A helical minibinder against a Shewanella CbrC family protein

The surface this binder covers on its target, a CbrC family protein from Shewanella, is built mostly of loops. It mixes exposed backbone and nonpolar side chains with acidic and basic residues. Behind every statement about binding lies a prediction, and structures and outcomes alike are computed rather than measured.

Target sequence: MELPKFKYHPNPINTGSIVKSGEVCECCNKKRGFIYKGSMYTRHRPEYICPWCIANGEAREKFEIEFSSIMPAVIDPKNPISINCPDSAFEELLYRTPGFSSYQEIEWPNHCEDFCVFHGVATIGDIQKISKEEEERLYKTTWMDEGELRSCQNGNPEEELHYFFKFVCLKCGEIMLQVDPD

Starting binder sequence: SVLYYIKLSRKYRKRANYLKRQVEKYKNDESLKEKVAAYRAAVVELEELLAISLELAKEEDLDVDWILDMVYNH

Predicted structure:
């Protein structure tokens, strides 16, 4: 049985957000062999949701779920940051795209007026390929400094527990990293 | 919406927990003042966002215990 396609999360088994399971989906009441294992924002607290019910929007309709966060880390609650993406992109991301598990609440990045594509934990090669603009963004928005970034790029990880999540702009291919410290 | 402020409250709760651990880890480091300031700022944001969440819960007749569970137990 072929998994649904997800525009912003193309390989959800490889990222760990979709796993093999014999559990019954609480949305469609079927056993299709896979269950979602990522974040949920909902009043209804379903435990088992299959990827087909994410993709077709039925899980959203039944449980009022949002699967991801798009809020920046630094926010003025009275003046939320405006994200210049079409309404249809917000709906696709929040209602019909699997999220992922993380230690911190990770904001889904946008670039070129669309949301970026999630590819899971970045490799050392991915970290080495980021632009200088992305390096500067990391220094500005996180506690990382150049020394820590170079340690990660050189394959000499510190004992400090953290991950980089890889996102890629659909339009220009810019790699964007989100740091997830424990 | 109340869900929006729950997301932000949870975010700052997790951020504050991380920064508290950083303050303890780096007690003797020259960056301690910066880490304490960041921790205190995250706590202030959490308190403000939680107050908004709870006020919206009262206006919408929602269960306050559910709000707290969503912020602190996830």
């Amino acid at each position: 049985m072929e998994l649904p396609k997800f525009k912003y999360h193309p390989n959800p088994i490889n990222t760990g957000s979709i796993v093999k399971s014999g559990e019954v989906c609480e949305c469609c009441n079927k056993k299709r062999g896979f269950i979602y294992k990522g974040s949920m924002y909902t009043r209804h607290r379903p435990e088992y949701i299959c990827p087909w019910c994410i993709a077709n929007g039925e899980a959203r309709e039944k449980f009022e779920i949002e699967f991801s966060s798009i809020m920046p880390a630094v926010i003025d609650p009275k003046n939320p940051i405006s994200i210049n993406c079409p309404d249809s992109a917000f709906e696709e991301l929040l209602y019909r795209t699997p999220g992922f598990s993380s230690y911190q609440e990770i904001e889904w990045p946008n670039h070129c007026e669309d949301f970026c594509v999630f590819h899971g934990v970045a490799t050392i090669g991915d970290i080495q390929k980021i632009s200088k603009e992305e390096e500067e963004r990391l220094y500005k928005t996180t506690w990382m400094d150049e020394g820590e970034l170079r340690s990660c790029q050189n394959g000499n990880p510190e004992e400090e527990l953290h991950y980089f999540f890889k996102f890629v702009c659909l339009k220009c291919g810019e790699i964007m990293l989100q740091v997830d410290p424990d | 919406s109340v869900l929006y402020y729950i997301k932000l409250s949870r975010k700052y709760r997790k951020r504050a927990n991380y920064l508290k651990r950083q303050v303890e880890k780096y007690k003797n480091d020259e960056s301690l003042k910066e880490k304490v300031a960041a921790y205190r700022a995250a706590v202030v944001e959490l308190e403000e966002l939680l107050a908004i969440s709870l006020e919206l819960a009262k206006e919408e007749d929602l269960d306050v215990d559910w709000i707290l569970d969503m912020v602190y137990n996830h």

The 74-residue binder has three helices and makes most of its starting contacts through the first. That helix runs from the target's Tyr41 and Glu66, past its Met71 loop and Glu105, to its Trp143 and Pro181. The second helix touches target Pro77, and the third reaches target Arg43 and Arg45. Substitutions are always in the binder, and each step is made on the best design so far.

Step 1. The Leu8Ala/Tyr26Leu variant is set against the starting design, and its predicted binding is inferior. In the first helix, Leu8 packs on the target's Met71 and Ile75, while Tyr26 has no lasting contact. The variant cannot be placed confidently on the target. Shortening a contacting leucine plausibly removes useful nonpolar surface, but either substitution could be responsible. Neither is kept.

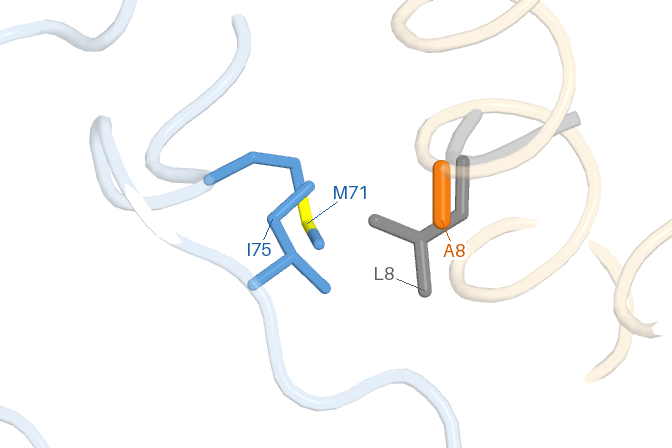
Leu8Ala near target Met71 and Ile75, with the old side chain gray, the new one orange and target residues blue. The close-ups each come from a single predicted structure, whose polar contacts are dashed; the text follows the consensus of the predictions, so the two can differ.

Step 2. Predicted affinity after Tyr18Glu is reduced. Tyr18, further along the first helix, rests against the target's Trp143 and Pro181, both natural partners for an aromatic ring. No reliable pose emerges with glutamate, which probably cannot replace that broad packing face. Tyrosine stays.

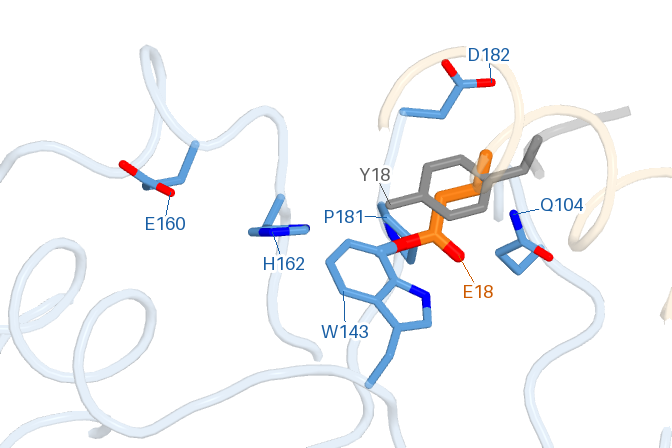
Tyr18Glu with target Trp143, Pro181 and Asp182.

Step 3. With Lys25His, the binder is expected to bind less strongly. Lys25, late in the first helix, holds no consistent contact with the target, and the variant's placement is uncertain. The contacts do not explain the loss, and the substitution is dropped.

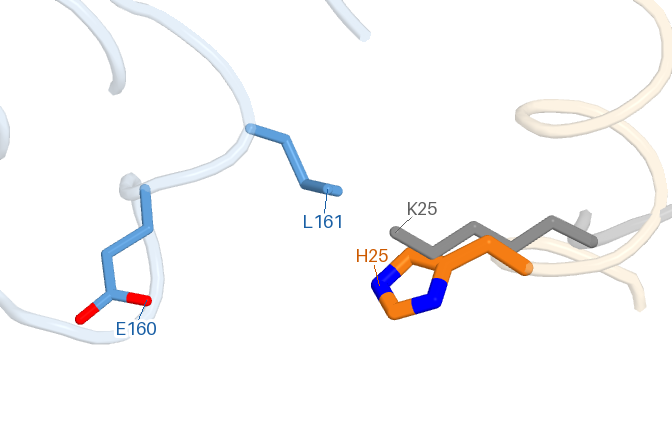
Lys25His with target Glu160 and Leu161.

Step 4. Against the best design so far, Trp66Phe wins on predicted affinity by a wide margin. Both rings pack on the target's Arg43 from the third helix, so the differences lie elsewhere. Binder Lys7 gains packing on target Ser69, and Lys35 in the second helix forms salt bridges with target Asp145 and Glu148. Binder Arg10 and Lys11 stop packing on target Tyr41 and Glu107, respectively. The smaller ring may let the whole bundle settle more favorably. Phe66 is carried forward.

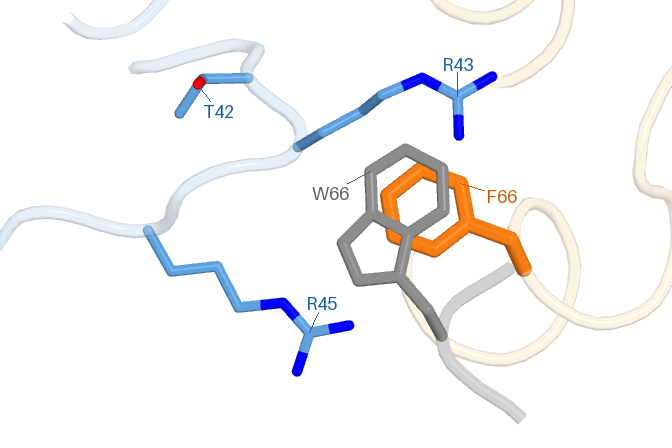
Trp66Phe with target Thr42, Arg43 and Arg45.

Step 5. The Lys7Met/Leu8Met variant is computed to bind far worse than the best design so far. Lys7 packs on the target's Tyr41 and Ser69, forms a salt bridge with its Glu66 and hydrogen bonds to its Ser68 backbone, while Leu8 packs on its Met71. The variant has no dependable pose. Methionine can reproduce neither of lysine's polar interactions, a likely cause, although position 8 may contribute. Both substitutions are discarded.

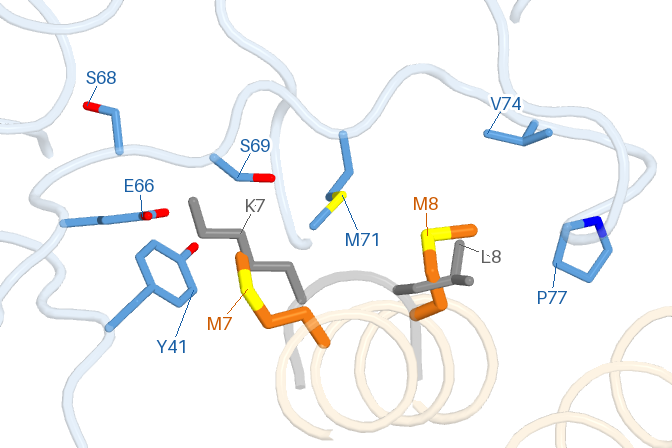
Lys7Met/Leu8Met with target Tyr41, Glu66, Ser68, Ser69 and Met71.

Step 6. After Leu3Phe, predicted affinity is sharply reduced. Leu3, at the start of the first helix, packs on the target's Tyr41 and Glu66, whereas phenylalanine lies against Thr42 and Arg43. Binder Lys7 also loses its packing on target Ser69, Lys11 its hydrogen bond to the Met71 backbone, and Lys35 its salt bridge with Asp145. The ring seems to fit poorly where leucine sits, disturbing the interface well beyond that spot. Leucine stays.

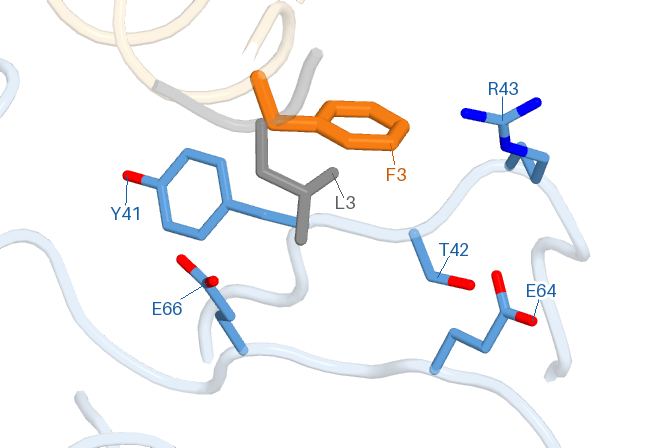
Leu3Phe with target Tyr41, Thr42, Arg43 and Glu66.

Step 7. With Lys11Phe/Ala42Lys, the binder is expected to bind more strongly. Lys11, in the first helix, hydrogen bonds to the backbone of target Met71 and Pro72 and packs on Met71 and Glu105. Phenylalanine gives up those bonds, keeps the packing and adds target Val74. Binder Tyr4 now packs on target Pro72 and hydrogen bonds to the Ala73 backbone, while Leu8 moves from Met71 to Val74. Binder position 42, in the second helix, makes no steady contact before or after. A ring plausibly suits this nonpolar loop, but this step alone cannot assign the credit. Both substitutions are carried forward.

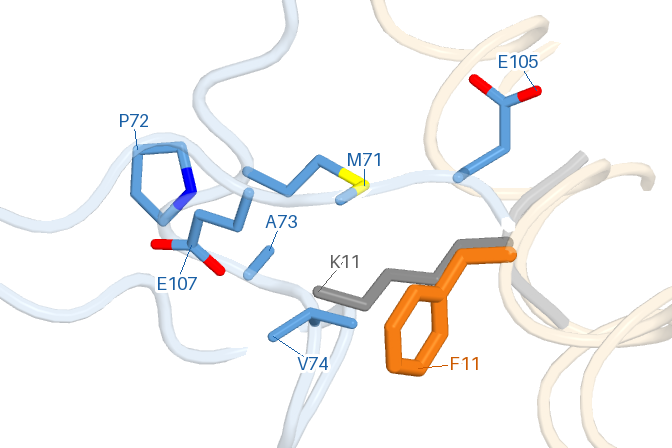
Lys11Phe with target Met71, Pro72, Val74 and Glu105.

Step 8. Against the best design so far, Tyr4Trp/Arg10Tyr loses heavily on predicted affinity. Tryptophan holds neither of Tyr4's contacts with target Pro72 and Ala73, and binder Tyr12 loses its hold on the target's Ala73 backbone and Pro77. Tyr10 keeps arginine's packing on target Glu105 and adds Tyr41. New contacts also join binder Leu8 to target Met71, Arg15 to Gln104, and Met70 to Arg45. These apparently fail to make up for a loosened grip on the loop, though the two substitutions cannot be separated. Neither is kept.

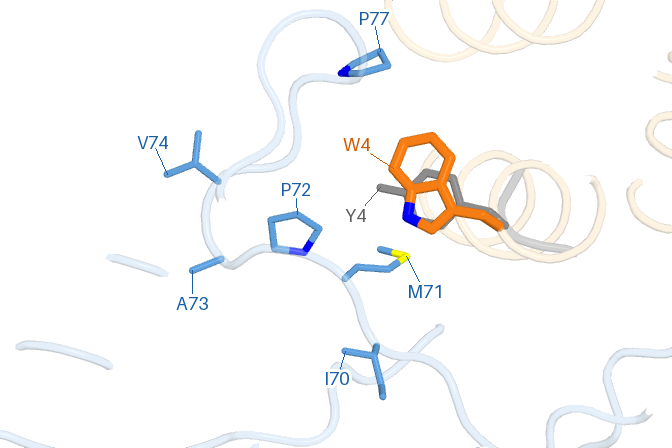
Tyr4Trp with target Pro72, Ala73, Val74 and Pro77.

Step 9. The Ile6Lys/Tyr18Met variant is predicted to be far inferior in binding to the best design so far. Ile6, in the first helix, has no regular target contact, and Tyr18 still packs on the target's Trp143 and Pro181. The variant's pose is unresolved. Together with step 2, this suggests that the ring matters, since a flexible nonpolar chain does not appear to replace it either. Ile6Lys could share the blame, and both are dropped.

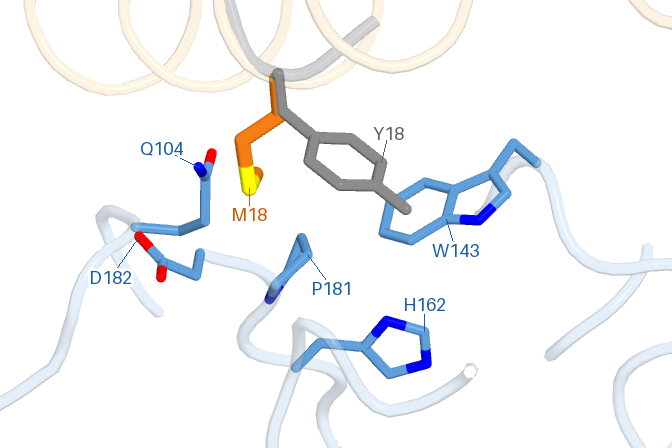
Tyr18Met, laid onto the earlier design's pose, with target Trp143 and Pro181.

Step 10. Predicted affinity after Lys14Leu is improved. Lys14, midway along the first helix, packs on the target's Gln104, hydrogen bonds to it through its own backbone and forms a salt bridge with target Glu105. Leucine retains both Gln104 contacts, and binder Arg10 takes over the salt bridge. Binder Leu3 loses packing on target Thr42. With Glu105 still paired, a less flexible, helix-favoring side chain probably serves better here. Leu14 is carried forward.

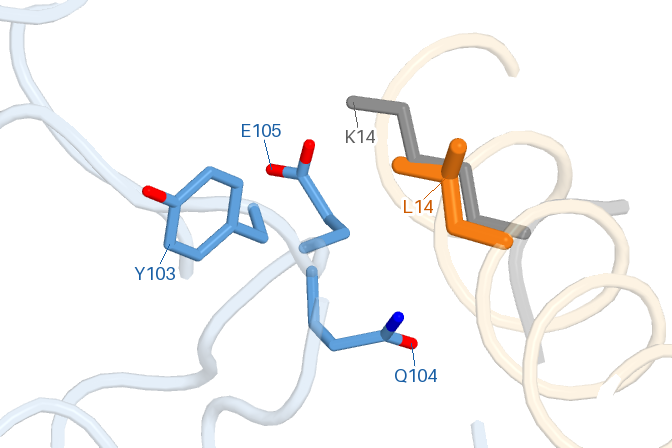
Lys14Leu with target Tyr103, Gln104 and Glu105.

Step 11. With Tyr12Gln, the binder is expected to bind much less strongly. Tyr12, in the first helix, hydrogen bonds to the backbone of target Ala73 and Val74 and packs on Val74 and Pro77. Glutamine only grazes Ile75 and Pro77. Binder Tyr4 also slips from target Pro72 to Met71, and Leu8 loses Ala73 and Val74. Tyrosine's pairing of a ring with a hydroxyl seems to hold this loop in position for its neighbors, and it stays.

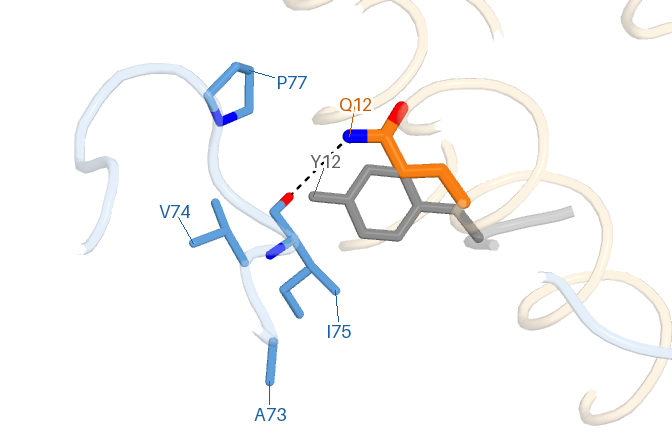
Tyr12Gln with target Ala73, Val74, Ile75 and Pro77.

Step 12. Against the best design so far, Leu3Ile loses on predicted affinity. Both side chains pack on the target's Tyr41 and Glu66, so the contacts leave the result unexplained. With phenylalanine also disfavored, the position may be sensitive to exact shape. Leucine is retained.

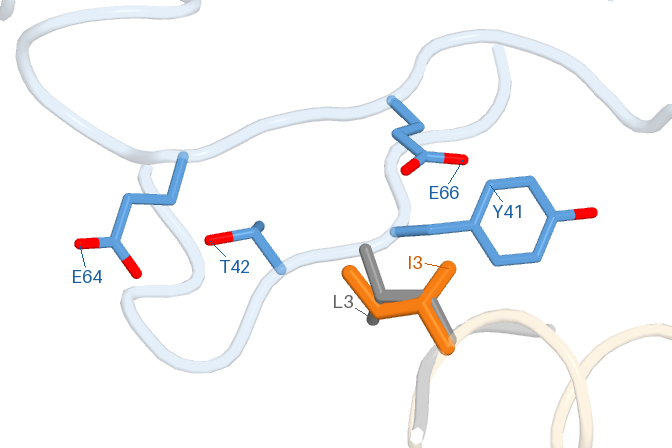
Leu3Ile with target Tyr41, Thr42 and Glu66.

Step 13. The Leu8Glu/His74Tyr variant is computed to be a weaker binder than the best design so far. Leu8 packs on the target's Ala73 and Val74, but glutamate merely brushes Ala73. At the binder's C-terminus, tyrosine turns histidine's glancing contact with target Arg45 into packing and a hydrogen bond. Placing a charge beside the nonpolar loop probably costs more than this gains, though neither effect is isolated. Both substitutions are dropped.

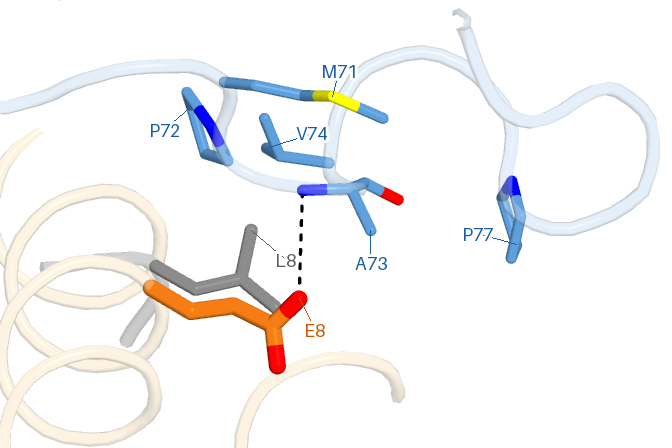
Leu8Glu with target Met71, Ala73 and Val74.

Step 14. Predicted affinity after His74Asn is essentially unchanged. Asparagine gives up the terminal histidine's faint contact with target Arg45. Elsewhere, binder Gln22 gains a hydrogen bond to target Glu160, and Lys35 loses its salt bridge with target Glu148. The histidine appears to contribute little, but without a gain the best design so far stands.

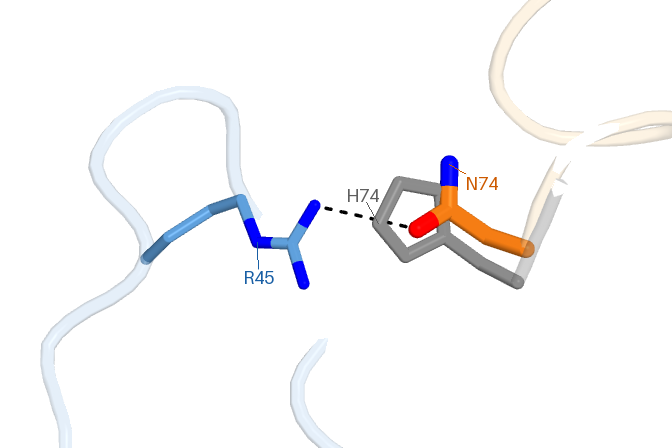
His74Asn with target Arg45.

Step 15. With Phe11Lys, the binder is expected to bind far less strongly. The restored lysine loses target Val74 but packs on Met71, Pro72, Ala73 and Glu105, hydrogen bonds to the Met71 and Glu105 backbone, and forms a salt bridge with Glu107. Binder Tyr12 gains a hydrogen bond to the target's Ile75 backbone. As in step 11, however, Tyr4 shifts from Pro72 to Met71, and Leu8 loses Ala73 and Val74. Nonpolar packing across this loop seems to be worth more than the added polar contacts. Because binder Lys42 remains, this reversal isolates the benefit of Phe11, which stays.

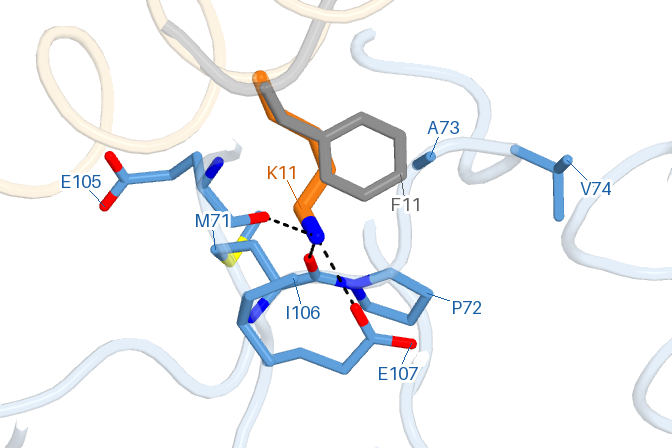
Phe11Lys with target Met71, Val74, Glu105 and Glu107.

The best design overall comes from step 10 and carries Lys11Phe/Lys14Leu/Ala42Lys/Trp66Phe. It is predicted to bind far better than the starting design, with a confidently modelled interface.

Final binder sequence: SVLYYIKLSRFYRLRANYLKRQVEKYKNDESLKEKVAAYRAKVVELEELLAISLELAKEEDLDVDFILDMVYNH

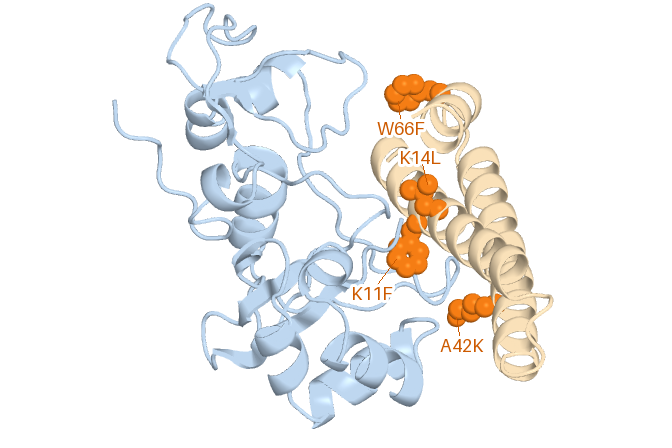
The final complex, with the target pale blue, the binder pale orange and the side chains that differ from the start as orange spheres.

The predictions favor a binder whose first helix grips the target loop from Met71 to Pro77 with aromatic and nonpolar side chains. Phe11 and Tyr12 have the clearest support, with Tyr4 and Leu8 alongside, although those two are only ever changed in pairs. On one side, the binder's Leu3 and Lys7 meet target Tyr41 and Glu66, with the lysine supplying a salt bridge and a hydrogen bond to the target's backbone. On the other, Leu14 suits target Gln104 while Arg10 pairs with Glu105, and Tyr18 covers Trp143 and Pro181.

Beyond that helix, phenylalanine is favored over tryptophan at binder position 66, against target Arg43. The second helix adds Lys35 and Tyr39 at target Glu148, and Leu49, Ile52 and Leu56 at target Pro77, though none of these is varied. The predictions argue against lysine at binder position 11, glutamine at 12, losing the ring at 18, phenylalanine or isoleucine at 3 and histidine at 25. More tentatively, they disfavor removing the charge at 7, enlarging 4, and shrinking or charging 8.